The target is a glutathione S-transferase domain protein.

Target sequence: MTVDETLLHLCTPAERAAYELAGRIAPPSLDEVGFVHLSTPDQVALPAQRLFAGRTDLSLLVVDPAVLTDAGVEVRWEPGVPGDPESMRFPHAYGAVPAEAIRAVLPYPPGPDGFTAPQLP

Starting antibody Fv: VH: QVQLVQSGAEVKKPGASVKVSCKASGYIFTNEYMNWVRQAPRQGLEWMGMIDPFNGETRYAQKFKDRVTMTRDTSTSTVYMELSSLRSEDTAVYYCARRDSKRPGGGLAYWGQGTLVTVSS VL: DIVMTQTPLSLSVTPGQPASISCRSSESLLLYGGYFSLYWYLHKPGQPPQLLIYLASNRYSGVPDRFSGSGSGTDFTLKISRVEAEDVGVYYCMQIRDWPKTFGGGTKVEIK

This is the structural model for those sequences.
């Protein structure tokens, strides 16, 4: 299988609790821009540092892309923010991510010098 | 193709309630929020609220919170908007509308044909 | 609530001439990711609203290239480079940054 099959959703404890109650990942971005932000393991430290520097309580939700395909949720690889290089593309899930797609929930604390690539099982 | 087909025009007396339906087709009904927007004669467009068809969760504009109820029936792919305690100022065309989820940040691109509700004594 | 203020309230335009519509929001419409949550619609009597511009500057599918959107922060503009008869109607800006979602008061465009 390809190296890029692992997709991660970075979230706060409040967001994680909301997703568990709702039965799916449907963060505010879904209404605001129409997609759920995802990252690969090699990418996720960047948005973690940009958005949540200093937070020690974040979680990574490991998302199965095959389940997204089965649910009709398209993943597009698009620039994360304006000004990022055209080659720097993040996976965006165009739809809510069903709870069935969540394979694992991992703690994601920063290291001494900030967030780094996560250790995955 | 995405289609939103609304119920027909209604004439109501002040103090009554009206329930407008919006039947969706051409997409996975539970994957997309449904919005309600109205336009009274000689007035602008006004967002009333939205419903998540997946779990029935709603958000209402404060102006309507005490009088509006939005529901859905997943077996018929239909959303309902009920407005109670009708006043003459509620005479308007009522639209259901859905975001274009195929574009980053797509706006409300799919609209029902509109339902005229006339409130007169 | 985010208040959306449009100017002018109406325009009477000679066919083939440009038109410009301003929309000002009471708060920044900036979203994470650098997008501005600003949309332009055309509403003609007897029809549903038609999406013209999404995220401030992107033309929606099927919208003629004479329509363009620009702006940032709280100040946005819709331009029509050459107004045609089918462009007559009421134009609305809208934001989806915060709830409730809100529209501007509208700008009526007509041919003189």
């Amino acid at each position: 299988m390809t190296v890029d099959e692992t997709l991660l959703h970075l979230c706060t404890p409040a967001e994680r609790a909301a997703y568990e109650l709702a039965g799916r990942i449907a963060p505010p971005s879904l209404d605001e821009v129409g997609f759920v932000h995802l990252s690969t393991p090699d990418q996720v430290a960047l948005p973690a540092q940009r958005l949540f520097a200093g937070r020690t309580d974040l979680s990574l939700l490991v998302v199965d892309p095959a389940v997204l395909t089965d649910a009709g949720v398209e993943v597009r690889w698009e620039p994360g923010v304006p000004g990022d290089p055209e080659s720097m593309r993040f996976p965006h899930a165009y739809g809510a991510v069903p709870a069935e797609a969540i394979r694992a929930v991992l703690p994601y604390p920063p290291g001494p010098d900030g967030f780094t690539a996560p250790q995955l099982p | 193709q995405v289609q939103l087909v609304q119920s027909g025009a209604e004439v109501k007396k002040p103090g009554a309630s009206v329930k407008v339906s919006c039947k969706a087709s051409g997409y996975i009904f539970t994957n997309e929020y449904m919005n309600w927007v109205r336009q009274a004669p000689r007035q602008g467009l006004e967002w009333m609220g939205m419903i998540d068809p997946f779990n029935g969760e709603t958000r209402y504009a404060q102006k309507f919170k005490d009088r509006v109820t939005m529901t859905r029936d997943t077996s018929t792919s239909t959303v309902y908007m009920e407005l109670s305690s009708l006043r003459s100022e509620d005479t308007a065309v009522y639209y259901c509308a859905r975001r274009d989820s195929k574009r980053p940040g797509g706006g409300l691109a799919y609209w029902g044909q509109g339902t005229l509700v006339t409130v007169s004594s | 609530d985010i208040v959306m203020t449009q100017t002018p309230l109406s325009l009477s335009v000679t066919p083939g001439q440009p038109a410009s519509i301003s929309c000002r929001s009471s708060e920044s419409l900036l979203l994470y990711g650098g997008y501005f949550s600003l949309y332009w619609y055309l509403h003609k009597p007897g029809q549903p609203p038609q999406l013209l511009i999404y995220l401030a500057s992107n033309r929606y599918s099927g919208v003629p290239d004479r329509f363009s959107g620009s702006g940032s922060g709280t100040d946005f503009t819709l331009k029509i480079s050459r107004v045609e008869a089918e462009d007559v109607g009421v134009y609305y800006c809208m934001q989806i940054r915060d709830w409730p979602k809100t529209f501007g008061g509208g700008t009526k465009v007509e041919i003189k």

Every structure and every verdict on binding here comes from computation, not experiment.

## Step 1: H:R103L

The mutation H:R103L makes computed binding go down. (Numbering is sequential along each chain; H: and L: mark the heavy and light chains, and target residues have no prefix.) The CDR-H3 arginine only grazes V33, R76 and Y94, yet with leucine the model finds no reliable pose. Such faint contacts do not explain the loss, and the starting design remains the incumbent.

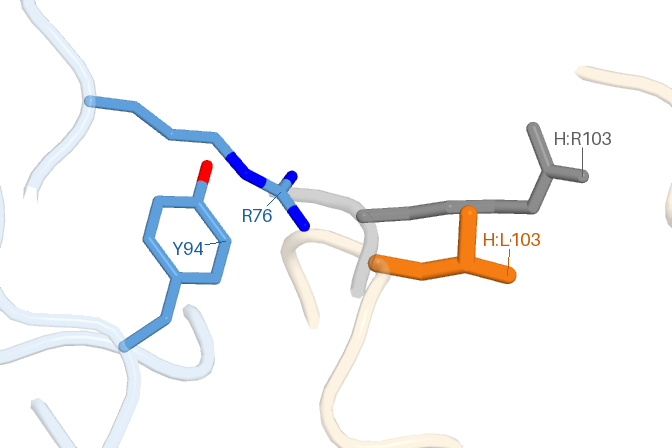
H:R103L is shown near target R76 and Y94, with the old side chain gray, the new one orange and the target residues blue. Here and below, any dashes link polar atoms that lie close in one sampled model; the discussion ignores those that don't recur across predictions.

## Step 2: L:G33L

With L:G33L in CDR-L1, computed binding goes down. The glycine lies at the edge of the target loop G80, V81 and P82, and the leucine variant cannot be placed with confidence. A side chain here may crowd the interface or alter the shape of CDR-L1.

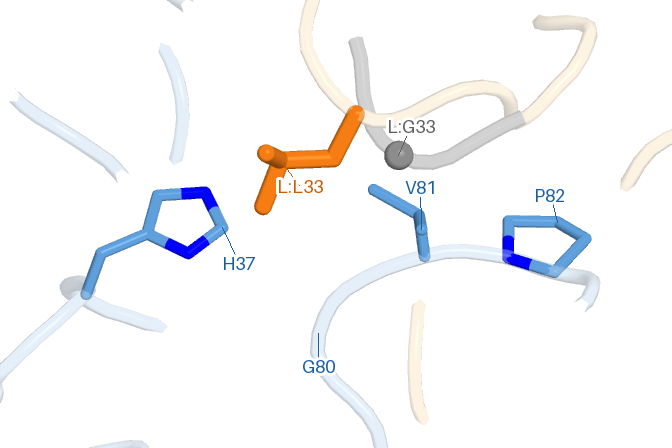
L:G33L is shown with target H37, G80, V81 and P82.

## Step 3: H:R99K

H:R99K in CDR-H3 sends computed binding sharply down. Arginine rests against G34, whereas lysine leaves the pose uncertain. Both are positive, so arginine's reach or its capacity for several hydrogen bonds probably matters more than charge alone.

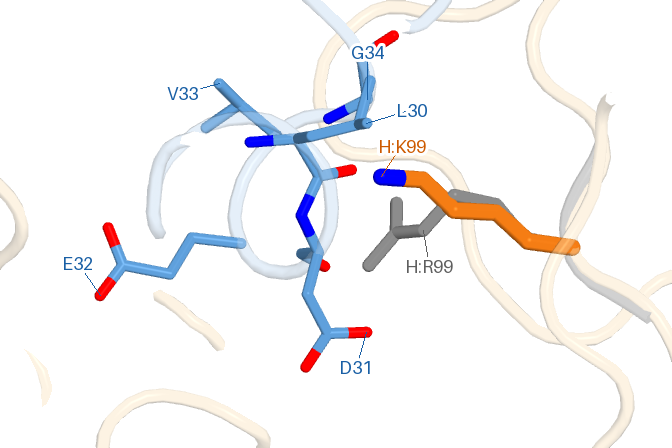
H:R99K is overlaid on the earlier pose beside target L30, D31, E32, V33 and G34.

## Step 4: H:E57D + L:F36I

When H:E57D + L:F36I is introduced, computed binding goes up. The first mutation shortens an acid in CDR-H2, and the second replaces a ring in CDR-L1 with a branched aliphatic group. Neither position touches the target consistently before or after, so the contacts offer no explanation, and neither mutation can be credited alone. Both pass into the new incumbent.

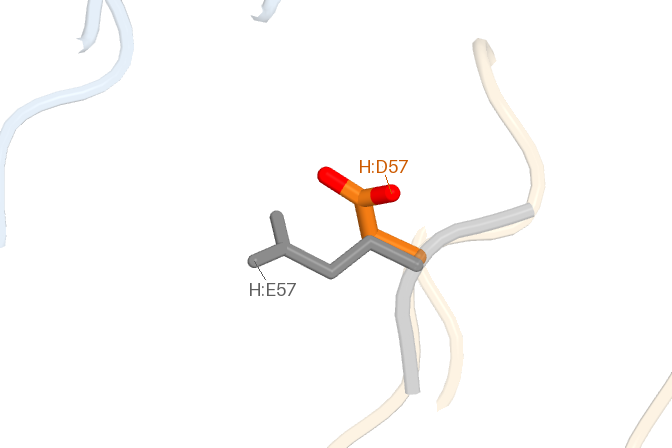
H:E57D is shown with no target residue near enough to draw.

## Step 5: L:Y32W

After L:Y32W, computed binding goes down. In the incumbent, this CDR-L1 tyrosine lies against H37 on a target strand and L51 on a helix. Tryptophan keeps L51 and reaches V81 but gives up H37, suggesting that the larger ring fits this surface less well.

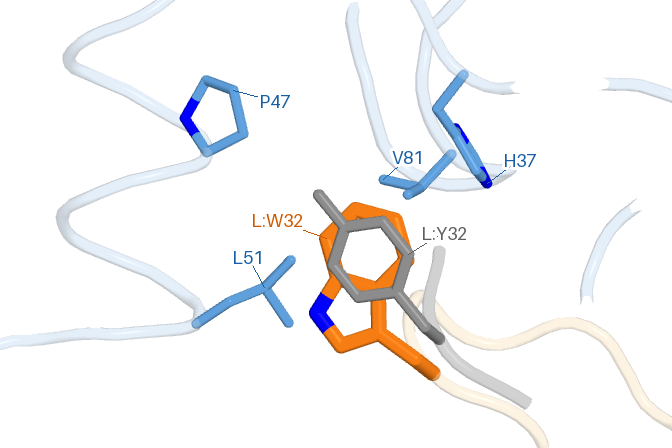
L:Y32W is shown among target H37, P47, L51 and V81.

## Step 6: H:N55I + H:R99Y

The pair H:N55I + H:R99Y takes computed binding far down. H:N55 in CDR-H2 only brushes A22, but H:R99 hydrogen-bonds to the backbone of D31 and E32 and packs against V33 and G34. The variant has no dependable pose. Given step 3, losing the arginine is a likely cause, although H:N55I may contribute.

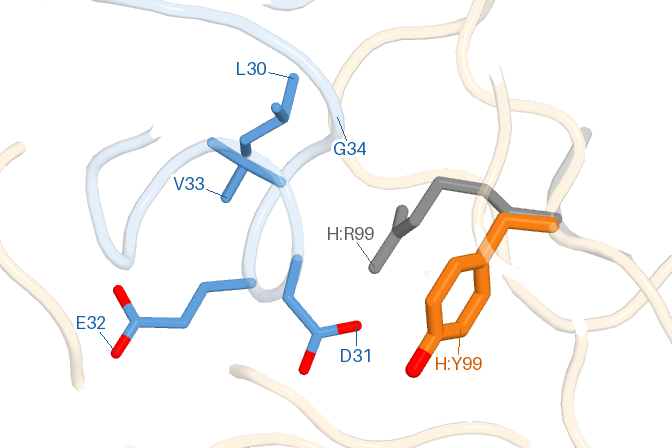
H:R99Y is overlaid on the earlier pose beside target L30, D31, E32, V33 and G34.

## Step 7: H:P104I + L:Y32F

With H:P104I + L:Y32F, computed binding goes down. In CDR-H3, isoleucine keeps proline's contact with F35 and adds one with E78, placing a hydrocarbon beside an acid. In CDR-L1, phenylalanine lacks tyrosine's hydroxyl and retains L51 but not H37. Either change could be responsible.

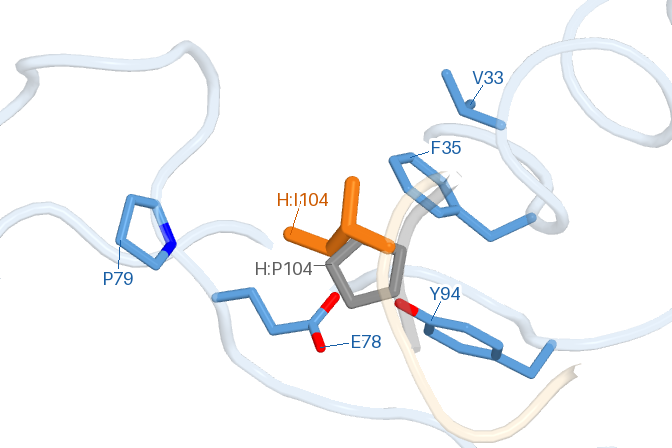
H:P104I is shown with target V33, F35, E78, P79 and Y94.

## Step 8: L:W99K

L:W99K in CDR-L3 sends computed binding sharply up. Tryptophan packs against D31 and hydrogen-bonds to it, whereas lysine forms a salt bridge. Pairing this helical aspartate with a full positive charge appears to outweigh both the lost ring and the loss of H:R99's contact with G34. The mutation joins the incumbent.

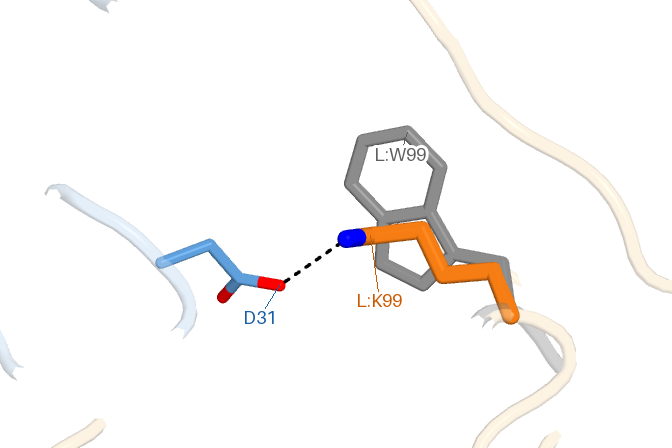
L:W99K is shown beside target D31.

## Step 9: H:D52Y

On making H:D52Y in CDR-H2, computed binding goes down. Aspartate forms a salt bridge with R24. Tyrosine instead packs against R24, L30 and A96 and hydrogen-bonds to the A96 backbone. Elsewhere, H:I28 and H:N31 reach G72 and H:N55 meets R24, while L:Y32 loses H37 and L:Y35 loses F35. The added contacts apparently cannot replace the charge pair and the light-chain packing.

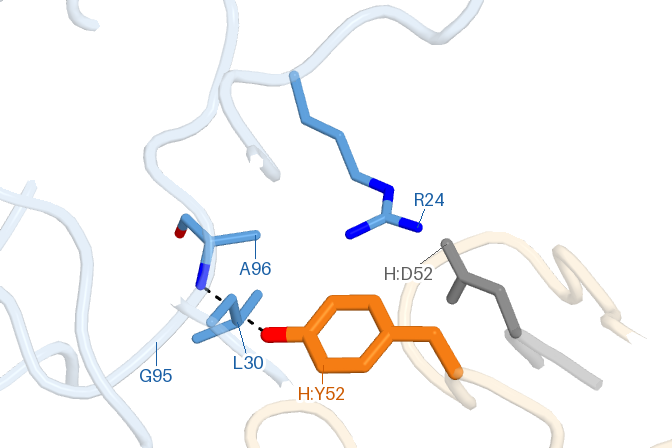
H:D52Y is shown with target R24, L30, G95 and A96.

## Step 10: H:P104Y

H:P104Y brings computed binding down. The proline now only skims V33, F35, R76, E78 and Y94, and tyrosine finds no steady partner. H:G105 loses its backbone hydrogen bond to V33, and H:Y33 leaves L30 and D31. H:F54 gains G23, and H:R103 presses against the like-charged R76. The bulky ring seems to unsettle the surrounding interface.

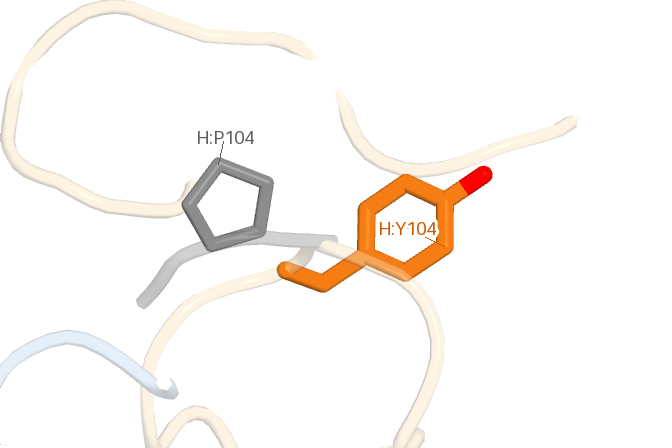
H:P104Y is shown with the old binder overlaid on the new pose and no target residue near enough to draw.

## Step 11: H:K102E + L:G33L

Under H:K102E + L:G33L, computed binding goes down steeply. H:102 keeps its backbone hydrogen bond to R76 despite the charge reversal. The new leucine packs against H37, while its neighbor L:Y32 loses V81. Further contacts form from H:N31 to G72, H:S101 to R76 and L:Y35 to P82, but they do not compensate. Step 2 casts suspicion on the leucine, while the glutamate's share is unknown.

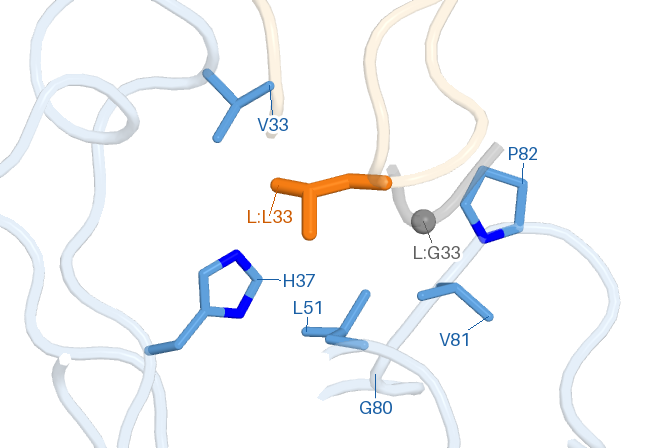
L:G33L is shown with target V33, H37, L51, G80, V81 and P82.

## Step 12: H:Y33D

H:Y33D in CDR-H1 drives computed binding far down. Tyrosine covers L30 and D31, whereas aspartate removes that packing and sets a negative charge near D31. Lost packing and repulsion probably act together, and a new hydrogen bond from H:R99 to the L30 backbone does not offset them.

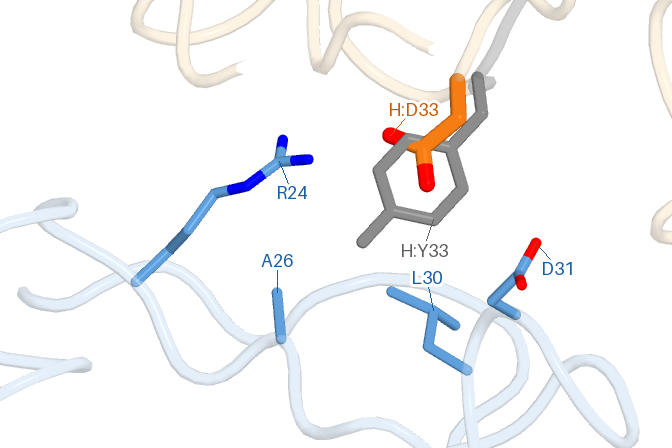
H:Y33D is shown with target R24, A26, L30 and D31.

## Step 13: H:P104K

With H:P104K, computed binding goes up. Where proline makes only glancing contacts, lysine packs against F35 and Y94 and forms a salt bridge with E78. L:I96 also gains a contact with E32. Lysine plausibly suits this site because its flexible hydrocarbon stem can lie against aromatic rings while its tip pairs with the acid, a combination neither isoleucine nor tyrosine offers. This variant becomes the incumbent.

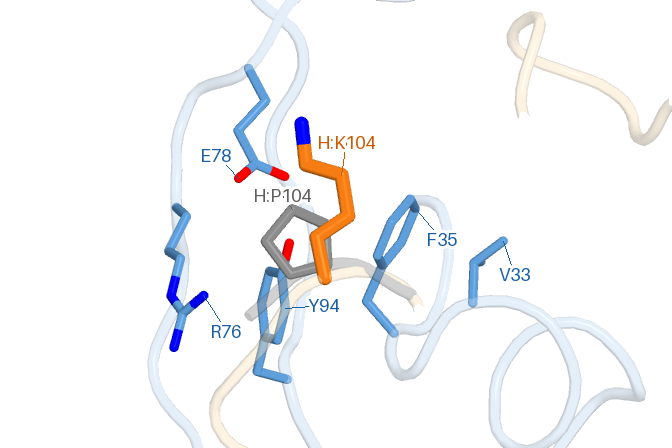
H:P104K is shown with target V33, F35, R76, E78 and Y94.

## Step 14: L:R97K

L:R97K in CDR-L3 leaves computed binding essentially unchanged. Both side chains are positive and both merely graze E32, which is consistent with a peripheral role. The incumbent keeps its arginine.

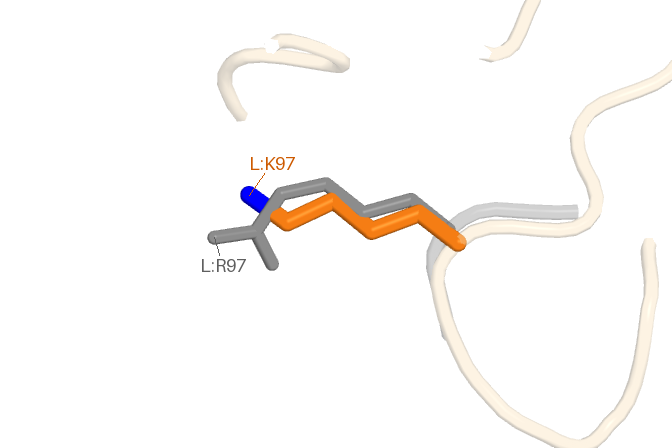
L:R97K is shown with no target residue near enough to draw.

## Step 15: H:F54T

After H:F54T in CDR-H2, computed binding goes down markedly. Phenylalanine packs against R24. Threonine still touches R24 and even adds a hydrogen bond, while L:I96 loses E32. A broad aromatic face, perhaps through a cation–π interaction, seems to serve this arginine better than a small polar group does.

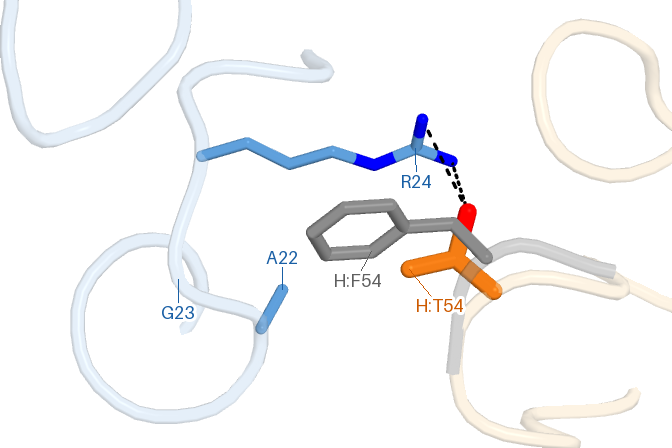
H:F54T is shown beside target A22, G23 and R24.

## Step 16: H:F54E + L:K101A

The combination H:F54E + L:K101A sends computed binding a long way down. It removes both the ring against R24 and a CDR-L3 salt bridge to D31, and no trustworthy pose remains. Glutamate could in principle pair with R24, but nothing here shows that it does. The two effects cannot be separated, and the incumbent stands.

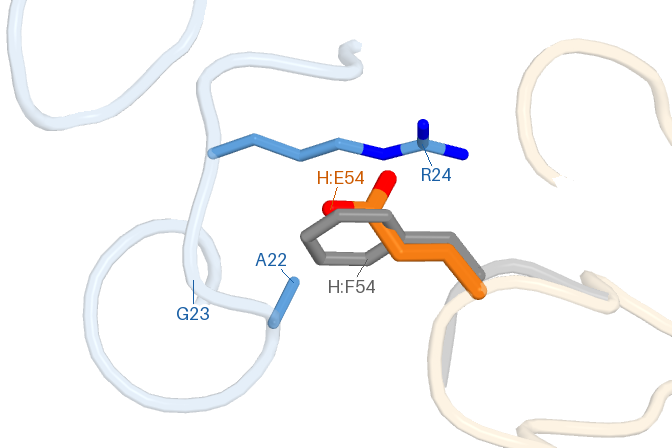
H:F54E is overlaid on the earlier pose beside target A22, G23 and R24.

## The final design

The best design of the series carries H:E57D + H:P104K + L:F36I + L:W99K. Its computed binding is far above that of the start, and its interface is predicted with confidence.

Final sequence: VH: QVQLVQSGAEVKKPGASVKVSCKASGYIFTNEYMNWVRQAPRQGLEWMGMIDPFNGDTRYAQKFKDRVTMTRDTSTSTVYMELSSLRSEDTAVYYCARRDSKRKGGGLAYWGQGTLVTVSS VL: DIVMTQTPLSLSVTPGQPASISCRSSESLLLYGGYISLYWYLHKPGQPPQLLIYLASNRYSGVPDRFSGSGSGTDFTLKISRVEAEDVGVYYCMQIRDKPKTFGGGTKVEIK

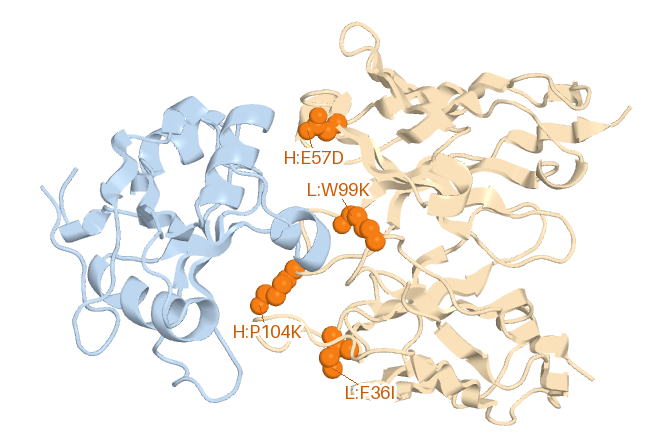
The final complex is shown with the target pale blue, the binder pale orange and the side chains that differ from the start as orange spheres.

## What the target wants

The predictions favor complementary charges at three target sites. D31 takes lysines at L:99 and L:101, with H:Y33 and H:M50 packed against it. R24 takes an aspartate at H:52 and an aromatic ring at H:54. E78, together with F35 and Y94, takes a lysine at H:104.

Around these sites, the predictions favor tyrosine at L:32 against H37, L51 and V81, with glycine beside it at L:33. L:Y35 covers V33 and F35, and L:L31 and L:I96 meet E32. Hydrogen bonds involving the backbone link H:T30 to R24, H:N55 to A22, H:K102 to R76 and H:G105 to V33. Arginine is preferred to the replacements tried at H:99 and H:103, although neither residue is prominent in the final interface.

The predictions disfavor an acid facing D31, larger side chains such as tryptophan at L:32, leucine at L:33 or tyrosine at H:104, and giving up the salt bridge or the ring at R24, even when new contacts appear in exchange.